Designing a minibinder against a GrpB family protein

The site on this GrpB family protein from Actinomycetes poses a mixed chemical problem. Aromatic and aliphatic side chains lie among lysines, arginines and carboxylates, so a binder has to cover nonpolar surface while leaving charged groups either paired or exposed to water.

Target sequence: MAIELAEYDPSWPEQGARACAELTDAMPGLFLEAEHVGSTSVPGVTAKPVIDIMVSVAGLDEVTAEREAVLERLGYRQQSTGMPGRLFYRRDADAVRLGHNLHIVTAETWDTRNERLFRDHLRAHPETAAEYSALKRHVVREEDDGLAYTKRKTELIQRVVDRERAARGLPLVPVWEE

Starting sequence of the 74-residue helical minibinder: MMTPENRRRWREILRGMRSPDDYIFYIWFDGEFDEIFDLMDELEDAEKGESDVSSDEIDELLDRLADAWERVRR

Predicted structure:
């Protein structure tokens, strides 16, 4: 499996913001929160250029057939993931626009989402964001195997998430397979 | 077209792919799952009868999916 990384592109925040606005405007009142997450949401971080959006709903059943049709018209196609606490959609890249991933979670879980804790930490700690980017570049140069890439990244991610959860009095949880 | 045996294998692989919602792997991983997503799309098309793949070709897709999933988990 080949991992293709791009250096940070300052247009990524605009694409994230545009996607959030597009979703919110298309379905007023559905999404309680909408945020750009993932590596493209952190200035200076090397990433596969995909825009990850996380939104919250009062309950996953609020995404009715009518609202699914709106997502489909926006180009989002539902993808099965094996994670029962979220809905996941992909929007393919084209010649003008990066691919997008959409994660729909419940409002109840929003404040404690590990994805947001890690993003916020990297945004606040440029030295850790640089460490994360350097790790990605090192692993790609030395290995073609996605397994080694995944495992090396999870040690850093786990340390950061543990710190941020501990600071909030939250129980520690694994971020990946033990 | 998926045979009953193809469908049983498909469902078993999907069941083994269940993950805790606390895992952050799709958002913070950089393409490790792209092959998995592509294979799942092909298998979903075959499940819906929207593809001309044979039952032997579906077995090959299932082998590839199981292998790809095992690689990202290890």
């Amino acid at each position: 499996m080949a991992i293709e990384l791009a250096e940070y592109d300052p247009s990524w925040p605009e694409q994230g913001a545009r996607a959030c606005a597009e979703l919110t405007d298309a379905m007023p009142g559905l999404f309680l929160e909408a945020e750009h997450v993932g590596s493209t949401s952190v200035p200076g971080v090397t990433a596969k250029p995909v825009i990850d959006i996380m939104v919250s709903v009062a309950g996953l059943d609020e995404v009715t057939a009518e609202r699914e049709a709106v997502l489909e018209r926006l180009g989002y196609r539902q993808q099965s993931t094996g994670m029962p606490g979220r809905l996941f959609y992909r929007r393919d890249a084209d010649a003008v626009r990066l691919g997008h991933n959409l994660h729909i979670v419940t409002a109840e879980t929003w404040d404690t989402r590990n994805e947001r804790l890690f993003r916020d930490h990297l945004r606040a700690h440029p030295e850790t964001a640089a460490e994360y980017s350097a790790l990605k570049r090192h692993v790609v140069r030395e290995e073609d195997d996605g397994l080694a890439y995944t495992k090396r990244k999870t040690e850093l991610i786990q340390r950061v998430v543990d710190r941020e959860r501990a600071a909030r009095g939250l129980p520690l949880v694994p971020v990946w397979e033990e | 077209m998926m045979t009953p045996e193809n469908r049983r294998r498909w469902r078993e692989i999907l069941r083994g792919m269940r993950s805790p919602d606390d895992y952050i792997f799709y958002i913070w991983f950089d393409g490790e799952f792209d092959e998995i997503f592509d294979l799942m799309d092909e298998l979903e098309d075959a499940e819906k009868g929207e593809s001309d793949v044979s039952s032997d070709e579906i077995d090959e897709l299932l082998d590839r999916l199981a292998d790809a999933w095992e690689r990202v988990r290890r």

All structures here, and all verdicts on whether a change strengthens, weakens or maintains binding, come from computation rather than measurement. Each design is made from the best sequence so far, called the parent sequence, and compared with it.

The first design changes F to S at position 29, and predicted binding is stronger. In the loop after the binder's second helix, F29 lies against target T150 and K153, whereas serine only grazes K153. Binder F25 now reaches target T150, T154 and I157, which suggests that removing one ring lets another settle onto this surface. S29 is carried forward.

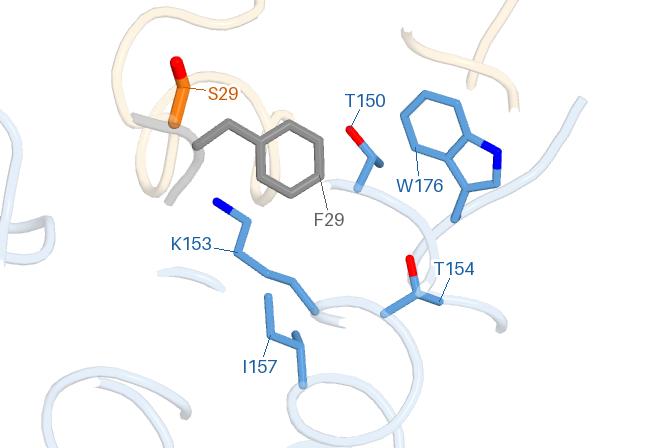
F to S at position 29 near target T150, K153, T154 and I157, with the old side chain gray, the new one orange and target residues blue. Dashes in these pictures mark polar contacts in a single prediction; the description keeps to bonds found in a majority of the models.

The next design combines I to L at position 24, F to L at position 37 and D to R at position 41. Together they are predicted to improve binding. Binder L24 stays against target N114, E115, I157 and V175, gives up F118 and adds a backbone hydrogen bond to E115. Binder L37 retains the contacts with target Q79 and F88. Where D41 hardly reaches the target, R41 hydrogen bonds to its Q79, although near the like charges of its R77 and R90. No single change can be credited, and all three enter the parent sequence.

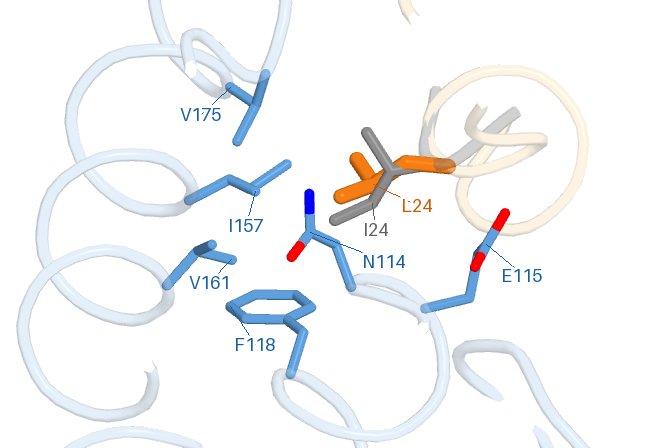
I to L at position 24, with target N114, E115, F118, I157 and V175.

Changing W to Y at position 10 leaves predicted binding about the same. Neither ring makes lasting contact with the target from this position in the first helix. The parent sequence keeps W10.

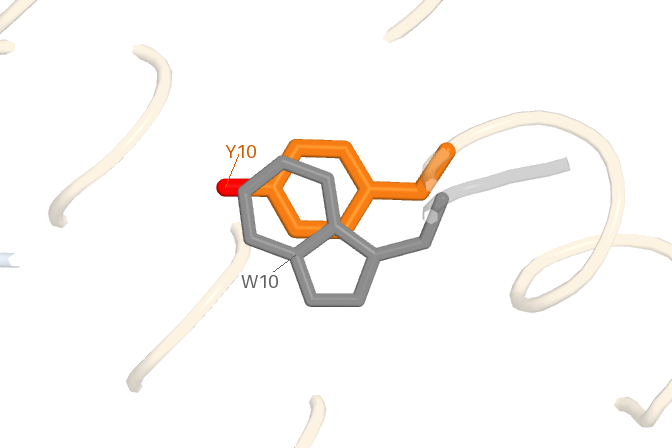
W to Y at position 10, with no target residue close enough to draw.

With Y to I at position 23, L to K at position 24 and D to A at position 30, predicted binding is far weaker. No reliable pose emerges, so only the old contacts offer clues. Binder Y23 rests against target M83, R86 and H103, binder L24 has partly nonpolar surroundings, and binder D30 forms salt bridges with target K136 and K153. Removing that carboxylate or burying a lysine could each be costly, but the effects cannot be separated. The changes are discarded.

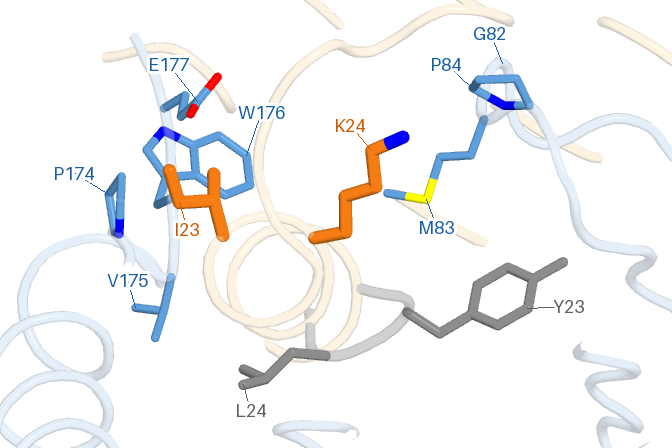
Y to I at position 23 and L to K at position 24, laid onto the earlier pose near target M83, P84, V175 and W176.

E to D at position 50 has essentially no effect on predicted binding. This binder loop residue keeps its charge and has no persistent target contact at either length. The parent sequence stands.

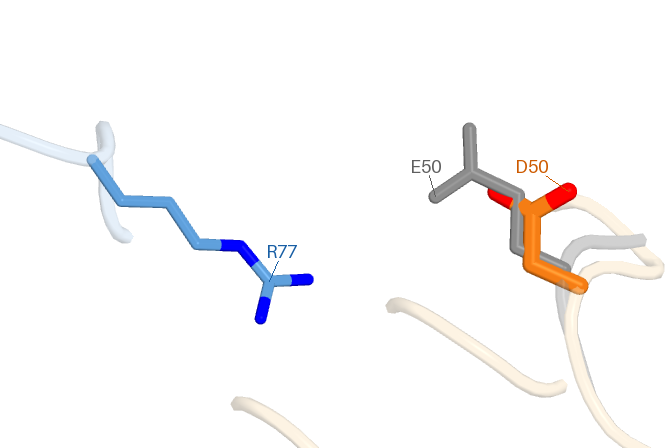
E to D at position 50, with target R77.

Pairing Y to G at position 23 with W to F at position 28 is predicted to improve binding. Both lie in the second helix. Glycine gives up nearly all of the tyrosine's contacts, while neighboring binder D22 comes against target M83. Binder F28 retains target G38, S39, F118 and R119 and lies against E115, but no longer reaches V42, L122 or Y132. Smaller residues may let the helix seat more comfortably, though the contacts do not clearly explain the gain. Both changes join the parent sequence.

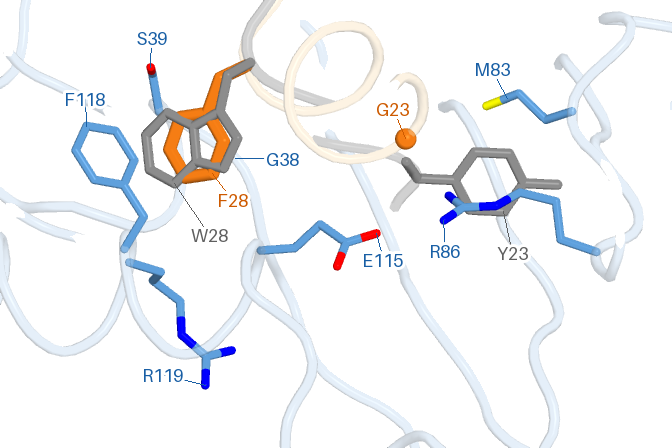
W to F at position 28 and Y to G at position 23, with target G38, S39, M83, E115, F118 and R119.

The next design has D to Q at position 30, L to F at position 37 and R to D at position 41. Predicted binding falls sharply, and the binder cannot be placed with confidence. Glutamine lacks the charge that pairs binder D30 with target K136 and K153, and aspartate cannot replace binder R41 in its current salt bridge to target D92. Since F37 and D41 are compatible with the starting interface, suspicion falls mainly on position 30. None of the changes is kept.

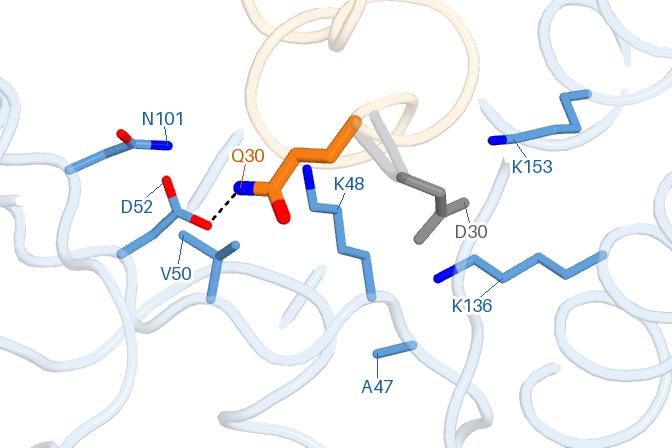
D to Q at position 30, with target K48, D52, K136 and K153.

F to L at position 25, on its own, is predicted to impair binding greatly. From the second helix, the phenylalanine spans target T150, T154, I157, V175 and W176, while leucine reaches only W176. Binder S19 and P20 also lose contacts along target P174 to W176. Hydrophobicity alone seems insufficient here without the breadth of the ring, and F25 stays.

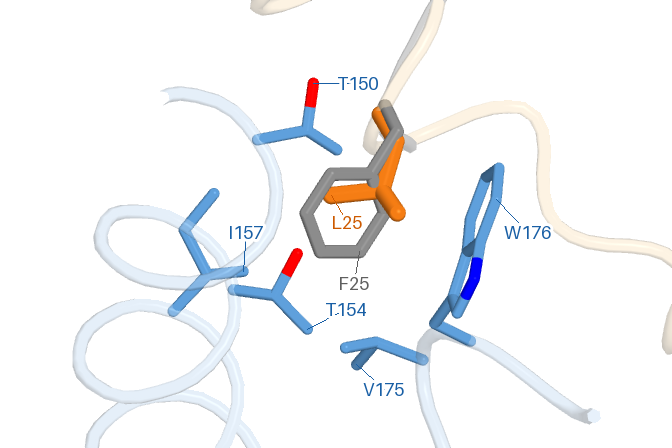
F to L at position 25, with target T150, T154, I157, V175 and W176.

Combining L to I at position 24, F to W at position 28 and R to D at position 41 gives much weaker predicted binding. The binder moves, its I24 misses target I157 and V175, and neither its W28 nor its D41 holds a target contact. All three residues occur in the starting sequence, so their fit apparently depends on the rest of the binder. The parent sequence is retained.

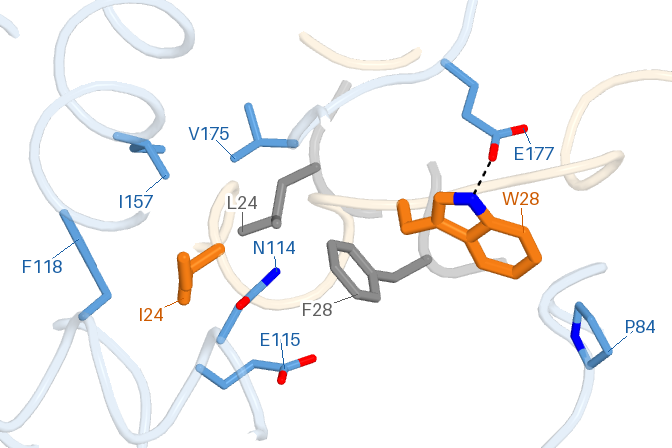
F to W at position 28 and L to I at position 24, with the old binder laid onto the new pose near target N114, E115, F118 and I157.

I to Y at position 27 comes with G to M at position 31, and the pair is predicted to impair binding severely. Binder I27 sits against target V37, H103 and E115. Tyrosine instead meets target T150, T154 and W176 in an altered pose, while the methionine in the binder loop only brushes the target. Added bulk at either position may displace the binder, and neither change is adopted.

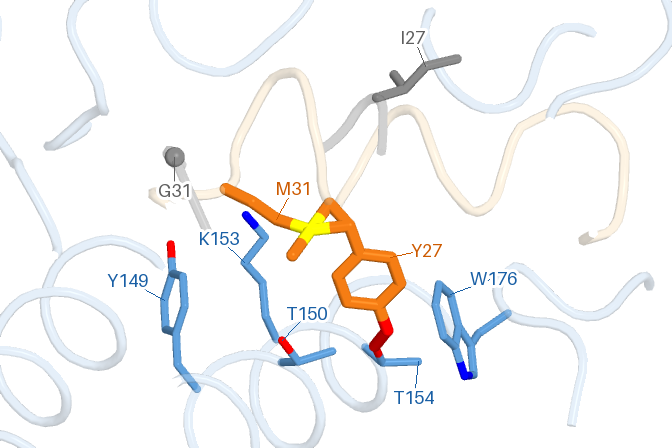
I to Y at position 27 and G to M at position 31, with the old binder laid onto the new pose near target Y149, T150, T154 and W176.

After D to A at position 21, D to S at position 22 and F to Y at position 33, predicted binding is far weaker. Binder A21 lacks the aspartate's hydrogen bond to target N114 and its backbone pairing with target V175, and binder S19 and P20 lose contacts nearby. Binder positions 22 and 33 still touch target M83 and W176, respectively. A loosened binder loop is therefore a plausible cause, though no change is isolated. The set is dropped.

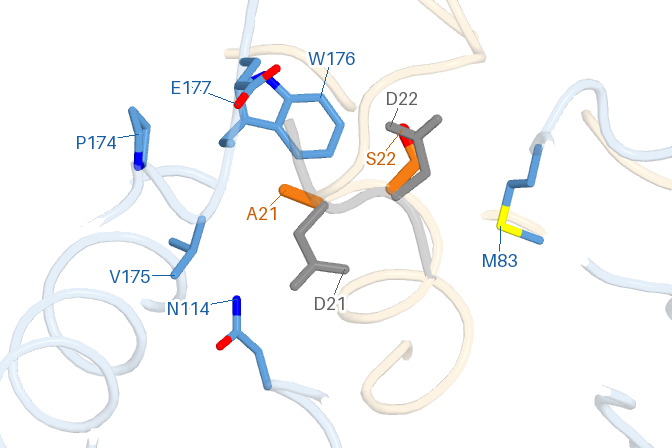
D to A at position 21 and D to S at position 22, with target M83, N114, V175 and W176.

Another design carries S to V at position 19, P to I at position 20 and D to H at position 30. It shows a large loss of predicted binding. Binder V19 scarcely reaches target W176, and binder I20 misses target V175. Binder H30 contacts target K48 and D52, but the aspartate's salt bridges to target K136 and K153 are gone, as is its hydrogen bond to target Y149. A mostly neutral ring is probably a poor partner for lysines, although the other changes may contribute. The parent sequence is unchanged.

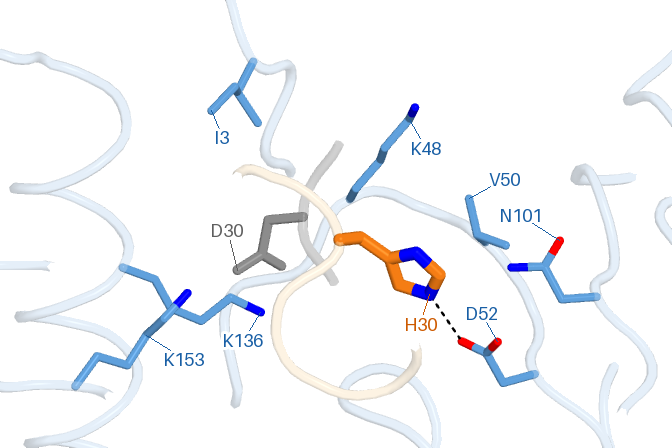
D to H at position 30, with target K48, D52, K136 and K153.

D to P at position 22 together with F to L at position 33 is predicted to impair binding greatly. Binder P22 still touches target M83, but adjacent binder D21 loses its backbone hydrogen bond to target V175. In the third helix, leucine fails to keep the phenylalanine's contact with target W176. Proline's constrained backbone, the missing ring or both could be responsible. Neither change is kept.

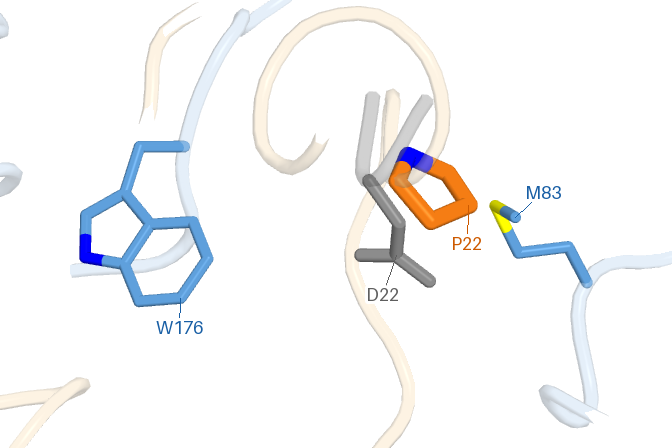
D to P at position 22, with target M83 and W176.

With S to T at position 29 and R to F at position 74, predicted binding drops steeply. Threonine, like serine, makes only glancing contact. At the binder's C terminus, the arginine's hydrogen bond to the backbone of target G146 gives way to a ring against target L147. The binder shifts, and its P20 and D21 lose contacts with target V175. It is unclear which change drives this movement, and both are set aside.

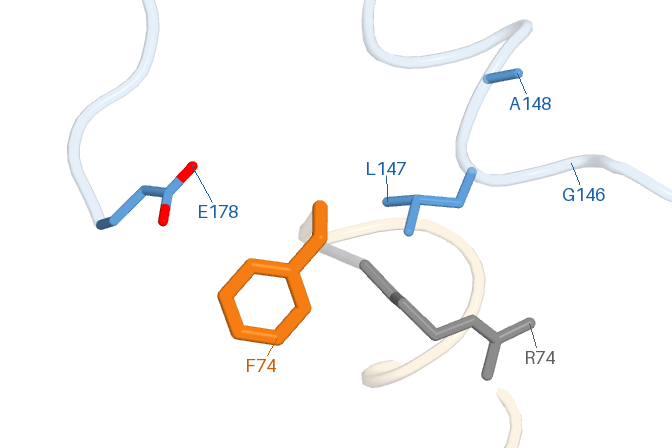
R to F at position 74, with target G146, L147 and A148.

W to Y at position 10 is tried again, now in the parent sequence containing G23 and F28, and predicted binding is weaker. Neither residue steadily touches the target, so the contacts do not explain the result. A change that is neutral in one background need not be neutral in another, and W10 remains.

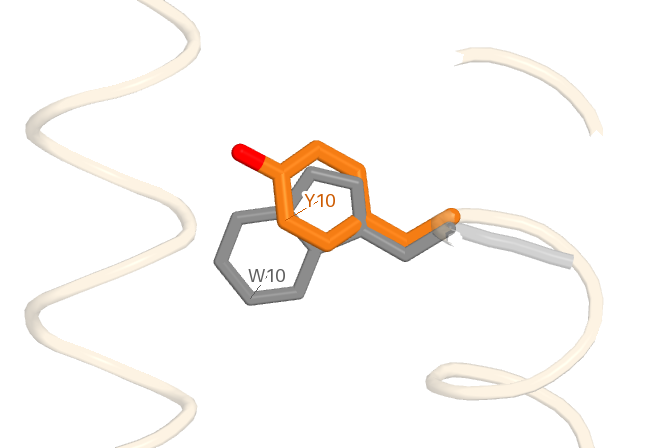
W to Y at position 10, with no target residue near enough to show.

W to F at position 69 is predicted to impair binding severely. From the fourth helix, binder W69 touches target W176, a contact the smaller ring does not sustain. Binder P20, D21 and D22 also lose contacts, suggesting that the indole helps organize this side of the interface. The parent sequence keeps W69.

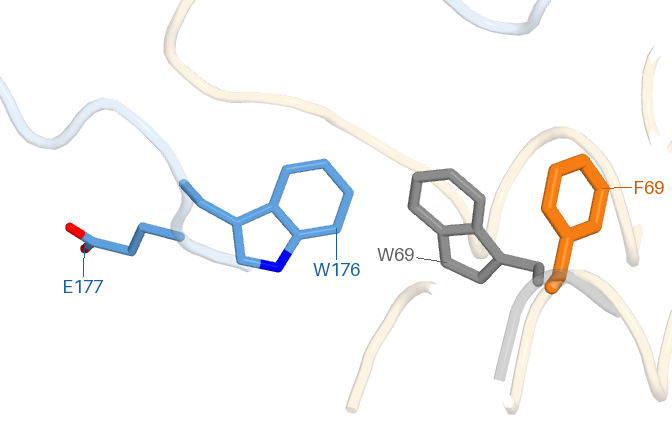
W to F at position 69, with target W176 and E177.

The best design overall is the sixth, which differs from the start by G23, L24, F28, S29, L37 and R41. Its predicted binding is far stronger than that of the starting sequence, and its interface is modelled with confidence.

Final sequence: MMTPENRRRWREILRGMRSPDDGLFYIFSDGEFDEILDLMRELEDAEKGESDVSSDEIDELLDRLADAWERVRR

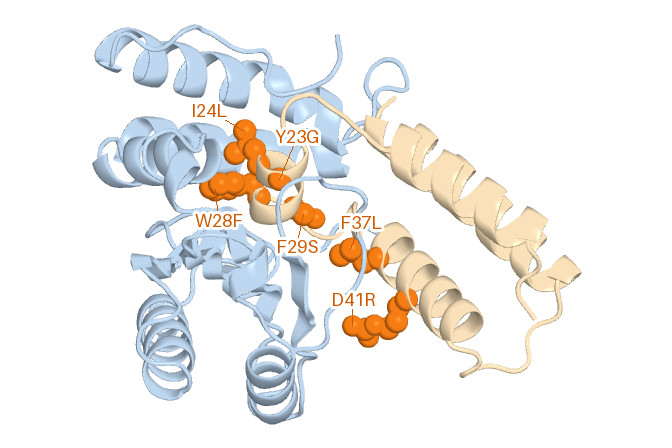
The final complex, with the target pale blue, the binder pale orange and side chains that differ from the start as orange spheres.

The predictions favor broad aromatic side chains around target W176. The clearest evidence is for binder F25, which also covers target T150, T154 and I157, and for binder W69, since shrinking either alone is very costly. Binder F33 lies against the same tryptophan. The predictions also favor aspartate at binder position 30, paired with target K136 and K153. Every design replacing it has much weaker predicted binding, although each carries other changes too.

Elsewhere on the binder, serine is preferred to phenylalanine at position 29. Grouped changes give more tentative support to nonpolar L24, I27, F28 and L37, to G23, and to R41 near target D92. The things to avoid, on these predictions, are smaller side chains at binder positions 25 and 69, loss of the charge at 30, added bulk at 27 and 31 together, and changes that loosen binder residues 19 to 21 from target P174 to W176.